The target is a MarR family DNA-binding transcriptional regulator from Lentzea.

Target sequence: MDAGELGLRYLTTSARIRRTVDERMAASGVSLARTKILQVLAGLGPVKQTRLATELGMAARSITQAVEAMERDGLVKRSSDAADKRAKVVSATPAGLAALTAGEASGDAVLRSIFERLGPARLEALDEILEVLGEHD

Starting nanobody (VHH), numbered sequentially rather than by an antibody scheme: QLQLVESGGGLVQAGGSLRLSCTASGSTFVMGWFRQGPGKEREFVAVISGNGDTTYYVDSVKGRFTISRDNAKNTLYLQMNSLKSEDTAVYYCAALLRDKLLNTYWGKGTRVTVSS

Co-folded model of the target and the binder:
Amino acid sequence: MDAGELGLRYLTTSARIRRTVDERMAASGVSLARTKILQVLAGLGPVKQTRLATELGMAARSITQAVEAMERDGLVKRSSDAADKRAKVVSATPAGLAALTAGEASGDAVLRSIFERLGPARLEALDEILEVLGEHD
Amino acid sequence: QLQLVESGGGLVQAGGSLRLSCTASGSTFVMGWFRQGPGKEREFVAVISGNGDTTYYVDSVKGRFTISRDNAKNTLYLQMNSLKSEDTAVYYCAALLRDKLLNTYWGKGTRVTVSS
């Protein structure tokens, strides 16, 4: 098995799994991207939009577009910063938190159904492989 | 592995009160309560943000249940007042970790039975 070909297959398979998870989460009203945004807001509370972009590793334009769409859908709220009224502070609405928890549970269930079919031995092997690949770095 | 241990369930008469607790073995951020009634799917009850400032409740428990947390003790609470027979369920603590998207941790549950 060529390591490069296997690596490409890994990346391709990962993308396919991510799409499946995102589709199932969308049925709960929250995409994976929106869930990441809501998770940061739920954990940190209200934050400047620029900090949200930094936390998520997203370009400023991408975070702005996502936040605007989520505000239209009632999942987040933007307000002026008390210290700098030109800066926008983003916070999750109560509906956003509910959508987050429902989406997280749905996405978790999808991931469990996909990976539990591997069985205990293959799950252990995959865990070791991912550790070697240094996913946490 | 994060572990969640619920306590405080029991038998209570309608109109009564119970306080549930859930102690986490480590730091969490978003936490919540779910419940599963007889023959039903697990349903959302309440959620609280990591810093405790934002809460949300399912409509059926608003005004009767209060979610809170003590981050110094890694403990989540659910104060349940004015209990009704339809509140009978196994109550589950749920937690999200900051660095673990789509990985919800669950406790084993604590049973609440509301008698008429």

All structures and binding outcomes here are computed, and none has been checked by experiment.

Round 1 makes the replacement S49W in the binder, whose serine only grazes target A42. According to the structural model, S49W decreases binding to the target. The variant has no reliable pose, so its contacts are unknown, though tryptophan may be too bulky here. The starting design is kept.

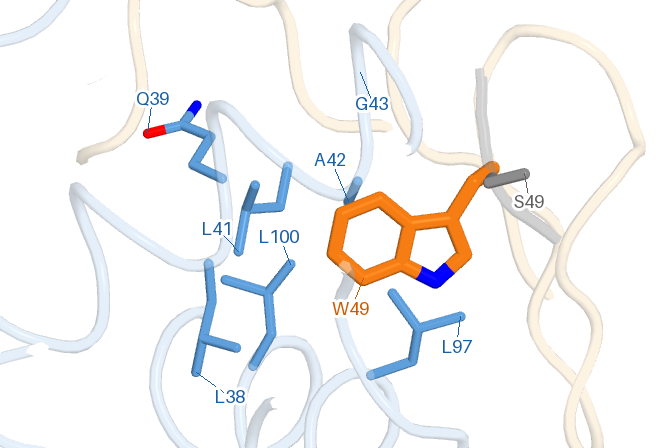
S49W laid onto the earlier design's pose near target Q39, A42 and L97, with the old side chain gray, the new one orange and target residues blue. These views use one predicted model apiece and draw its polar contacts as dashes; the description keeps to bonds found in a majority of the models.

Round 2 tries L102I. Binder L102 rests against target M25, L32, E104, G107 and L111, and its backbone hydrogen-bonds to E104. After L102I, the predicted affinity is lower. The complex cannot be modelled with confidence. Isoleucine is similarly hydrophobic but branches closer to the backbone, which may fit this mostly nonpolar patch poorly. Leucine stays.

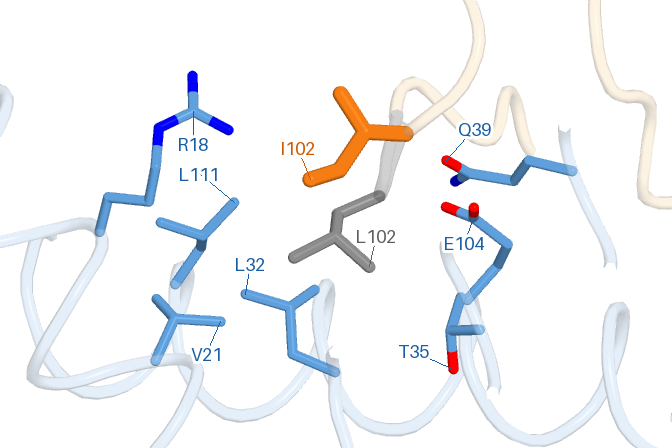
L102I with target V21, L32, E104 and L111.

Round 3 tries L101F, where the binder's leucine lies against target L32, T35, K36 and Q39. With L101F in place, the modelled binder plausibly binds the target far better. Phenylalanine keeps those partners and adds target E104, against which binder L102 stops packing. Binder T104 also gains hydrogen bonds to the backbone of target A105 and, through its own backbone, to target D108. The flat ring probably fills the space between leucine and the carbon stretches of the polar side chains more completely. This becomes the best design so far.

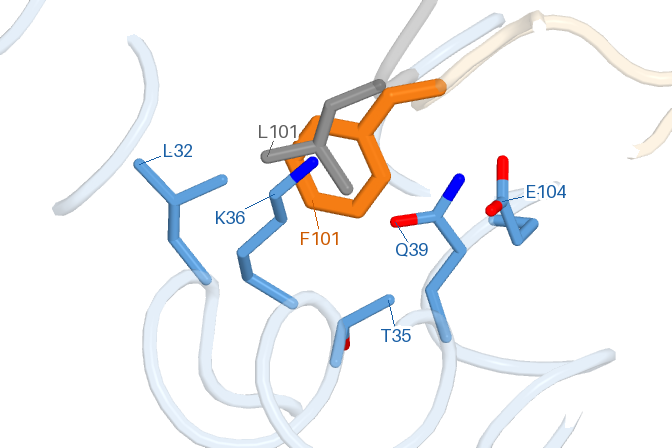
L101F with target L32, T35, K36, Q39 and E104.

Round 4 introduces L102E at the binder leucine that now contacts target M25, L32, G107 and L111. The structural model has L102E decreasing binding sharply. No trustworthy pose emerges, but burying a carboxylate among these nonpolar residues is likely to be costly. The replacement is dropped.

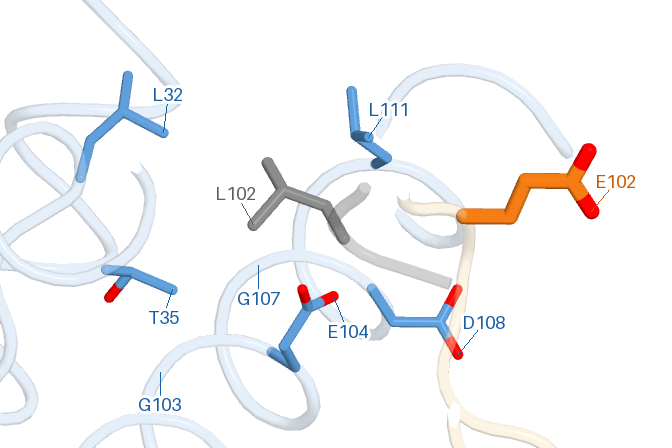
L102E laid onto the earlier design's pose, with target L32, E104, G107 and L111.

Round 5 tests F29W, at a binder ring that touches target A42 and G43. After F29W, the computed affinity is higher. Tryptophan holds both contacts and extends to target Q39 and L100, although binder T104 loses its backbone hydrogen bond to target D108. Alanine and glycine leave the helix surface open, which probably suits a broader ring. F29W joins L101F in the best design so far.

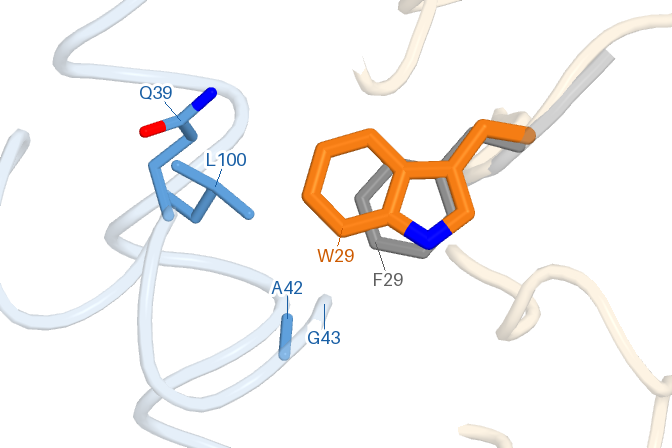
F29W with target Q39, A42, G43 and L100.

Round 6 tests V30P, where the binder's valine leans on target L97. With V30P in place, the prediction is that the binder plausibly binds worse. The pose shifts, and proline lands on target A42 and G43. Binder W29 trades target Q39, A42 and L100 for V40 and L44, while binder F44 meets target L97. Proline's constrained backbone may reshape the loop and pull the tryptophan from its seat. Valine is retained.

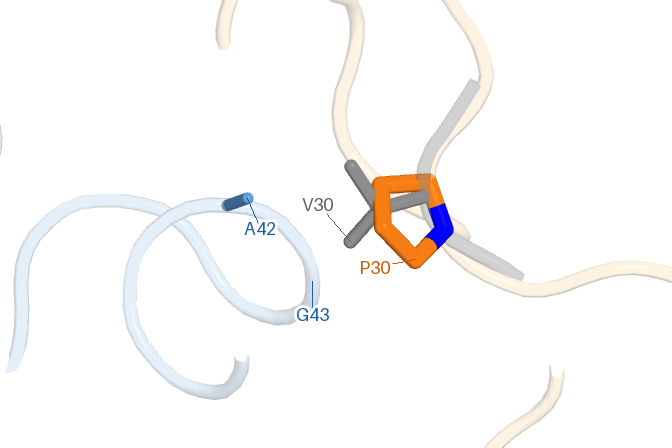
V30P with target A42 and G43, the old binder laid onto the new pose.

Round 7 makes Y56L. The binder's tyrosine covers target P94, A95 and A98. According to the model, Y56L greatly decreases binding. Leucine only brushes target L97, and the contacts of binder V30 with target L97 and binder V47 with target T101 disappear. It seems to lack the reach and flat face needed to cover these small residues. Tyrosine stays.

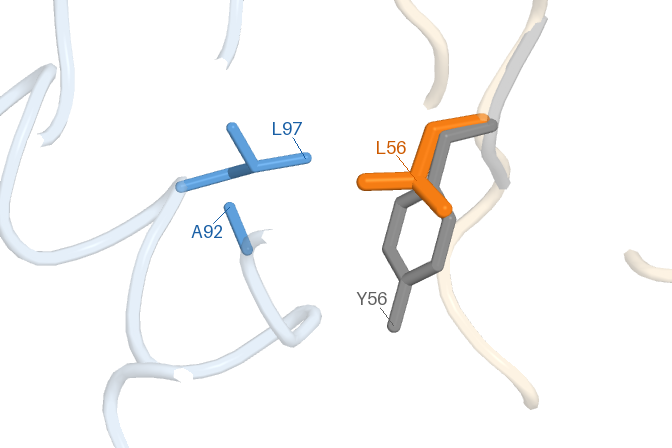
Y56L with target A92 and L97, the old binder laid onto the new pose.

Round 8 tries F101W, at the binder ring seated among target L32, T35, K36, Q39 and E104. After F101W, the expected affinity is much lower. Tryptophan makes only glancing contact with target R18, Q39 and E104, suggesting that the larger ring cannot settle where phenylalanine does. The best design so far is unchanged.

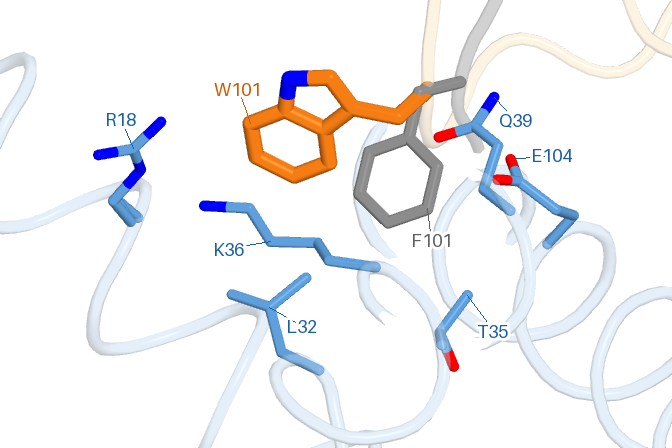
F101W with target R18, L32, T35, K36, Q39 and E104.

Round 9 tests S49T, with the binder's serine now just within reach of target L97. With S49T in place, the modelled binder plausibly binds far worse. Threonine actually packs against target L97, so the contacts do not explain the loss. Serine is kept.

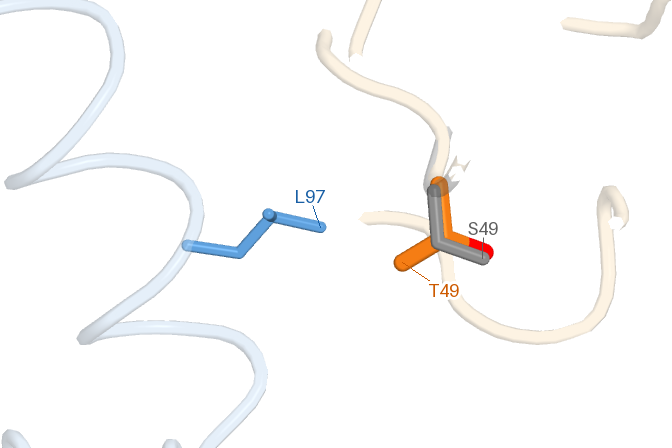
S49T with target L97.

Round 10 makes T54N, where the binder's threonine sits against target P94 and L97. In the structural model, T54N decreases binding substantially. Asparagine retains only a faint touch on target L97, and binder N103 loses its backbone hydrogen bond to target E104. Threonine's methyl group probably suits this nonpolar spot better than an amide does. The replacement is set aside.

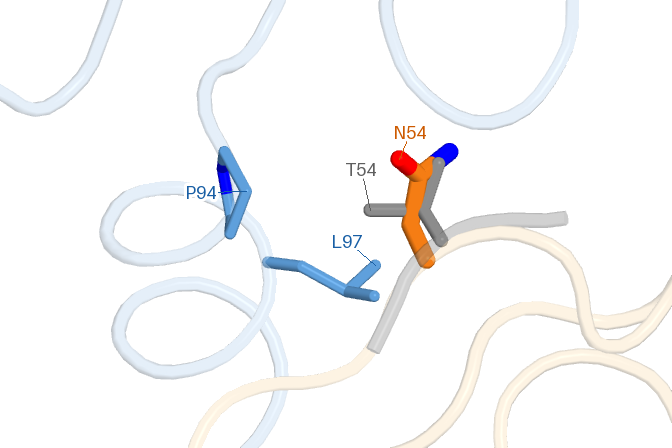
T54N with target P94 and L97.

Round 11 tries N103D. Binder N103 hydrogen-bonds through its backbone to target E104. After N103D, the predicted affinity is about the same. That bond survives, and binder T104 regains its backbone bond to target D108, but the new aspartate also lies near the negative charge of D108. The gain and the repulsion may cancel. Asparagine stays.

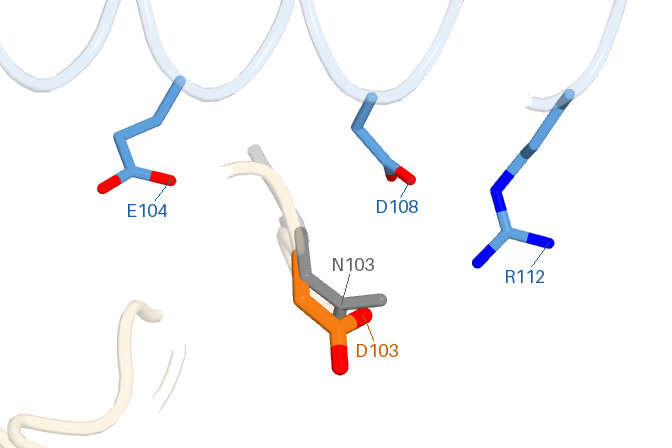
N103D with target E104, D108 and R112.

Round 12 tests F101Y, again at the binder ring that contacts target L32, T35, K36, Q39 and E104. With F101Y in place, the model suggests much poorer binding. Tyrosine keeps only target Q39. Its added hydroxyl probably lacks either room or a hydrogen-bond partner, in keeping with a site that favors phenylalanine over both leucine and tryptophan. Phenylalanine is retained.

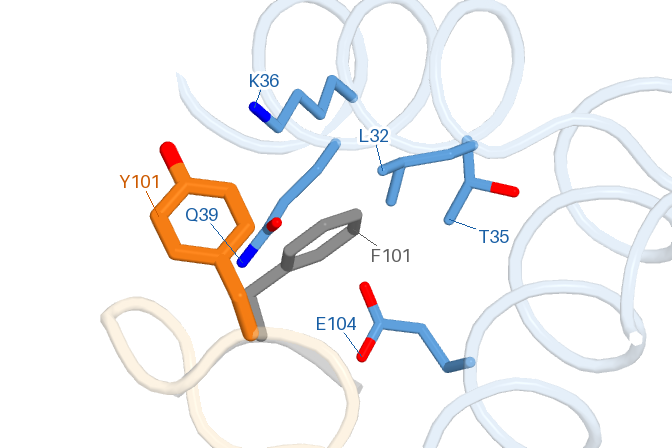
F101Y with target L32, T35, K36, Q39 and E104.

Round 13 makes S49Y at the binder serine that skims target L97. According to the structural model, S49Y decreases binding by a wide margin. There is no dependable pose to inspect. Tryptophan, threonine and tyrosine all fare worse than serine, so the position may need a very small side chain, though the cause is uncertain. Serine stays.

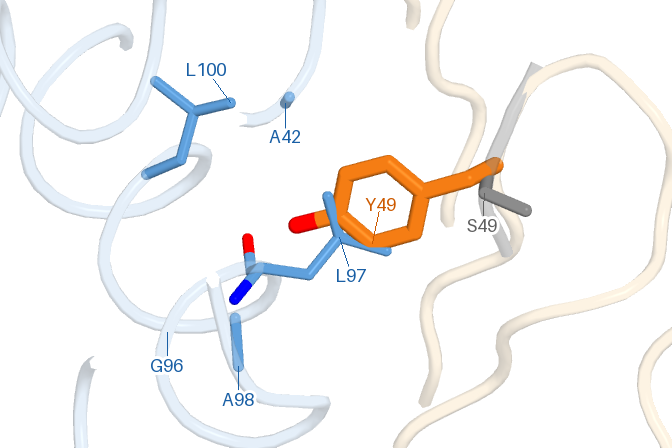
S49Y laid onto the earlier design's pose, with target A42, L97 and L100.

Round 14 applies L102I to the design carrying F29W+L101F. Binder L102 here nestles against target M25, L32, G107 and L111, with its backbone bonded to E104. After L102I, the computed affinity is far lower. As in round 2, the binder cannot be placed with confidence, which suggests that leucine's shape matters in both backgrounds. The replacement is not kept.

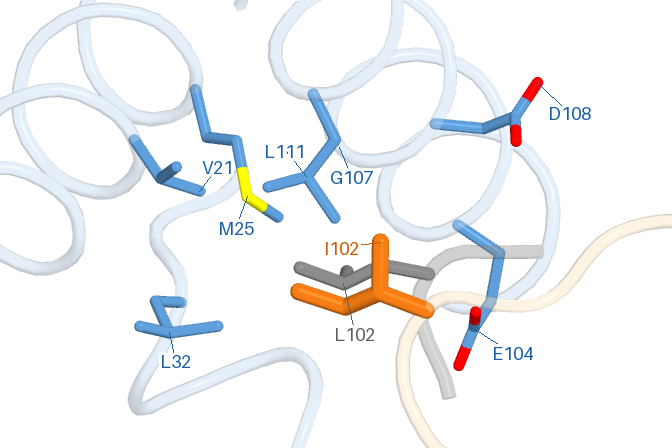
L102I with target M25, L32, G107 and L111.

Round 15 tries T104I, where the binder's threonine hydrogen-bonds to the backbone of target A105. With T104I in place, the modelled binder plausibly binds the target better. Isoleucine gives up that bond and packs against target A105 and D108. Binder N103 gains a hydrogen bond to target D108, while binder V47 loses contact with target T101. The added packing and the neighboring bond probably outweigh the losses. T104I is carried forward.

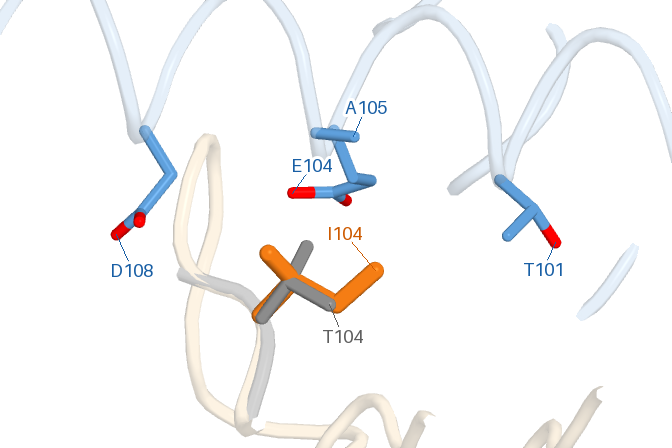
T104I with target T101, E104, A105 and D108.

The best design overall is F29W+L101F+T104I, which has a confidently modelled interface and is predicted to bind far better than the start.

Final sequence: QLQLVESGGGLVQAGGSLRLSCTASGSTWVMGWFRQGPGKEREFVAVISGNGDTTYYVDSVKGRFTISRDNAKNTLYLQMNSLKSEDTAVYYCAALLRDKFLNIYWGKGTRVTVSS

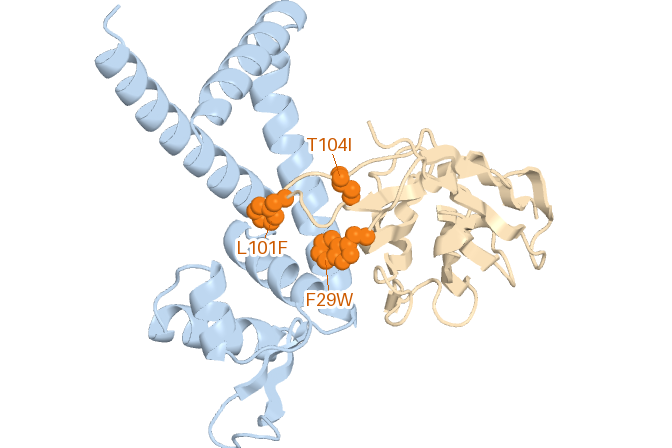
The whole final complex, with the target pale blue, the binder pale orange and the side chains that differ from the start as orange spheres.

Against this target, the predictions favor closely fitted hydrophobic side chains at binder positions 101 and 102: phenylalanine among target L32, T35, K36, Q39 and E104, and leucine against target M25, L32, G107 and L111. They also favor tryptophan at binder position 29 over target A42 and G43, and isoleucine at binder position 104 beside target A105 and D108. Binder T54 and Y56 supply a methyl group and an aromatic face for the target stretch from P94 to A98. Hydrogen bonds frame this packing, from binder R98 and K100 to target G43 and Q39 respectively, from the backbones of binder L102 and N103 to target E104, and from binder N103 to target D108.

On the binder, the predictions disfavor a larger or hydroxylated ring at 101, isoleucine or a negative charge at 102, proline at 30, asparagine at 54, leucine at 56 and every tested enlargement of S49. Aspartate at 103 brings no predicted benefit. Extra hydrophobic bulk appears to help only where its shape matches the target's surface.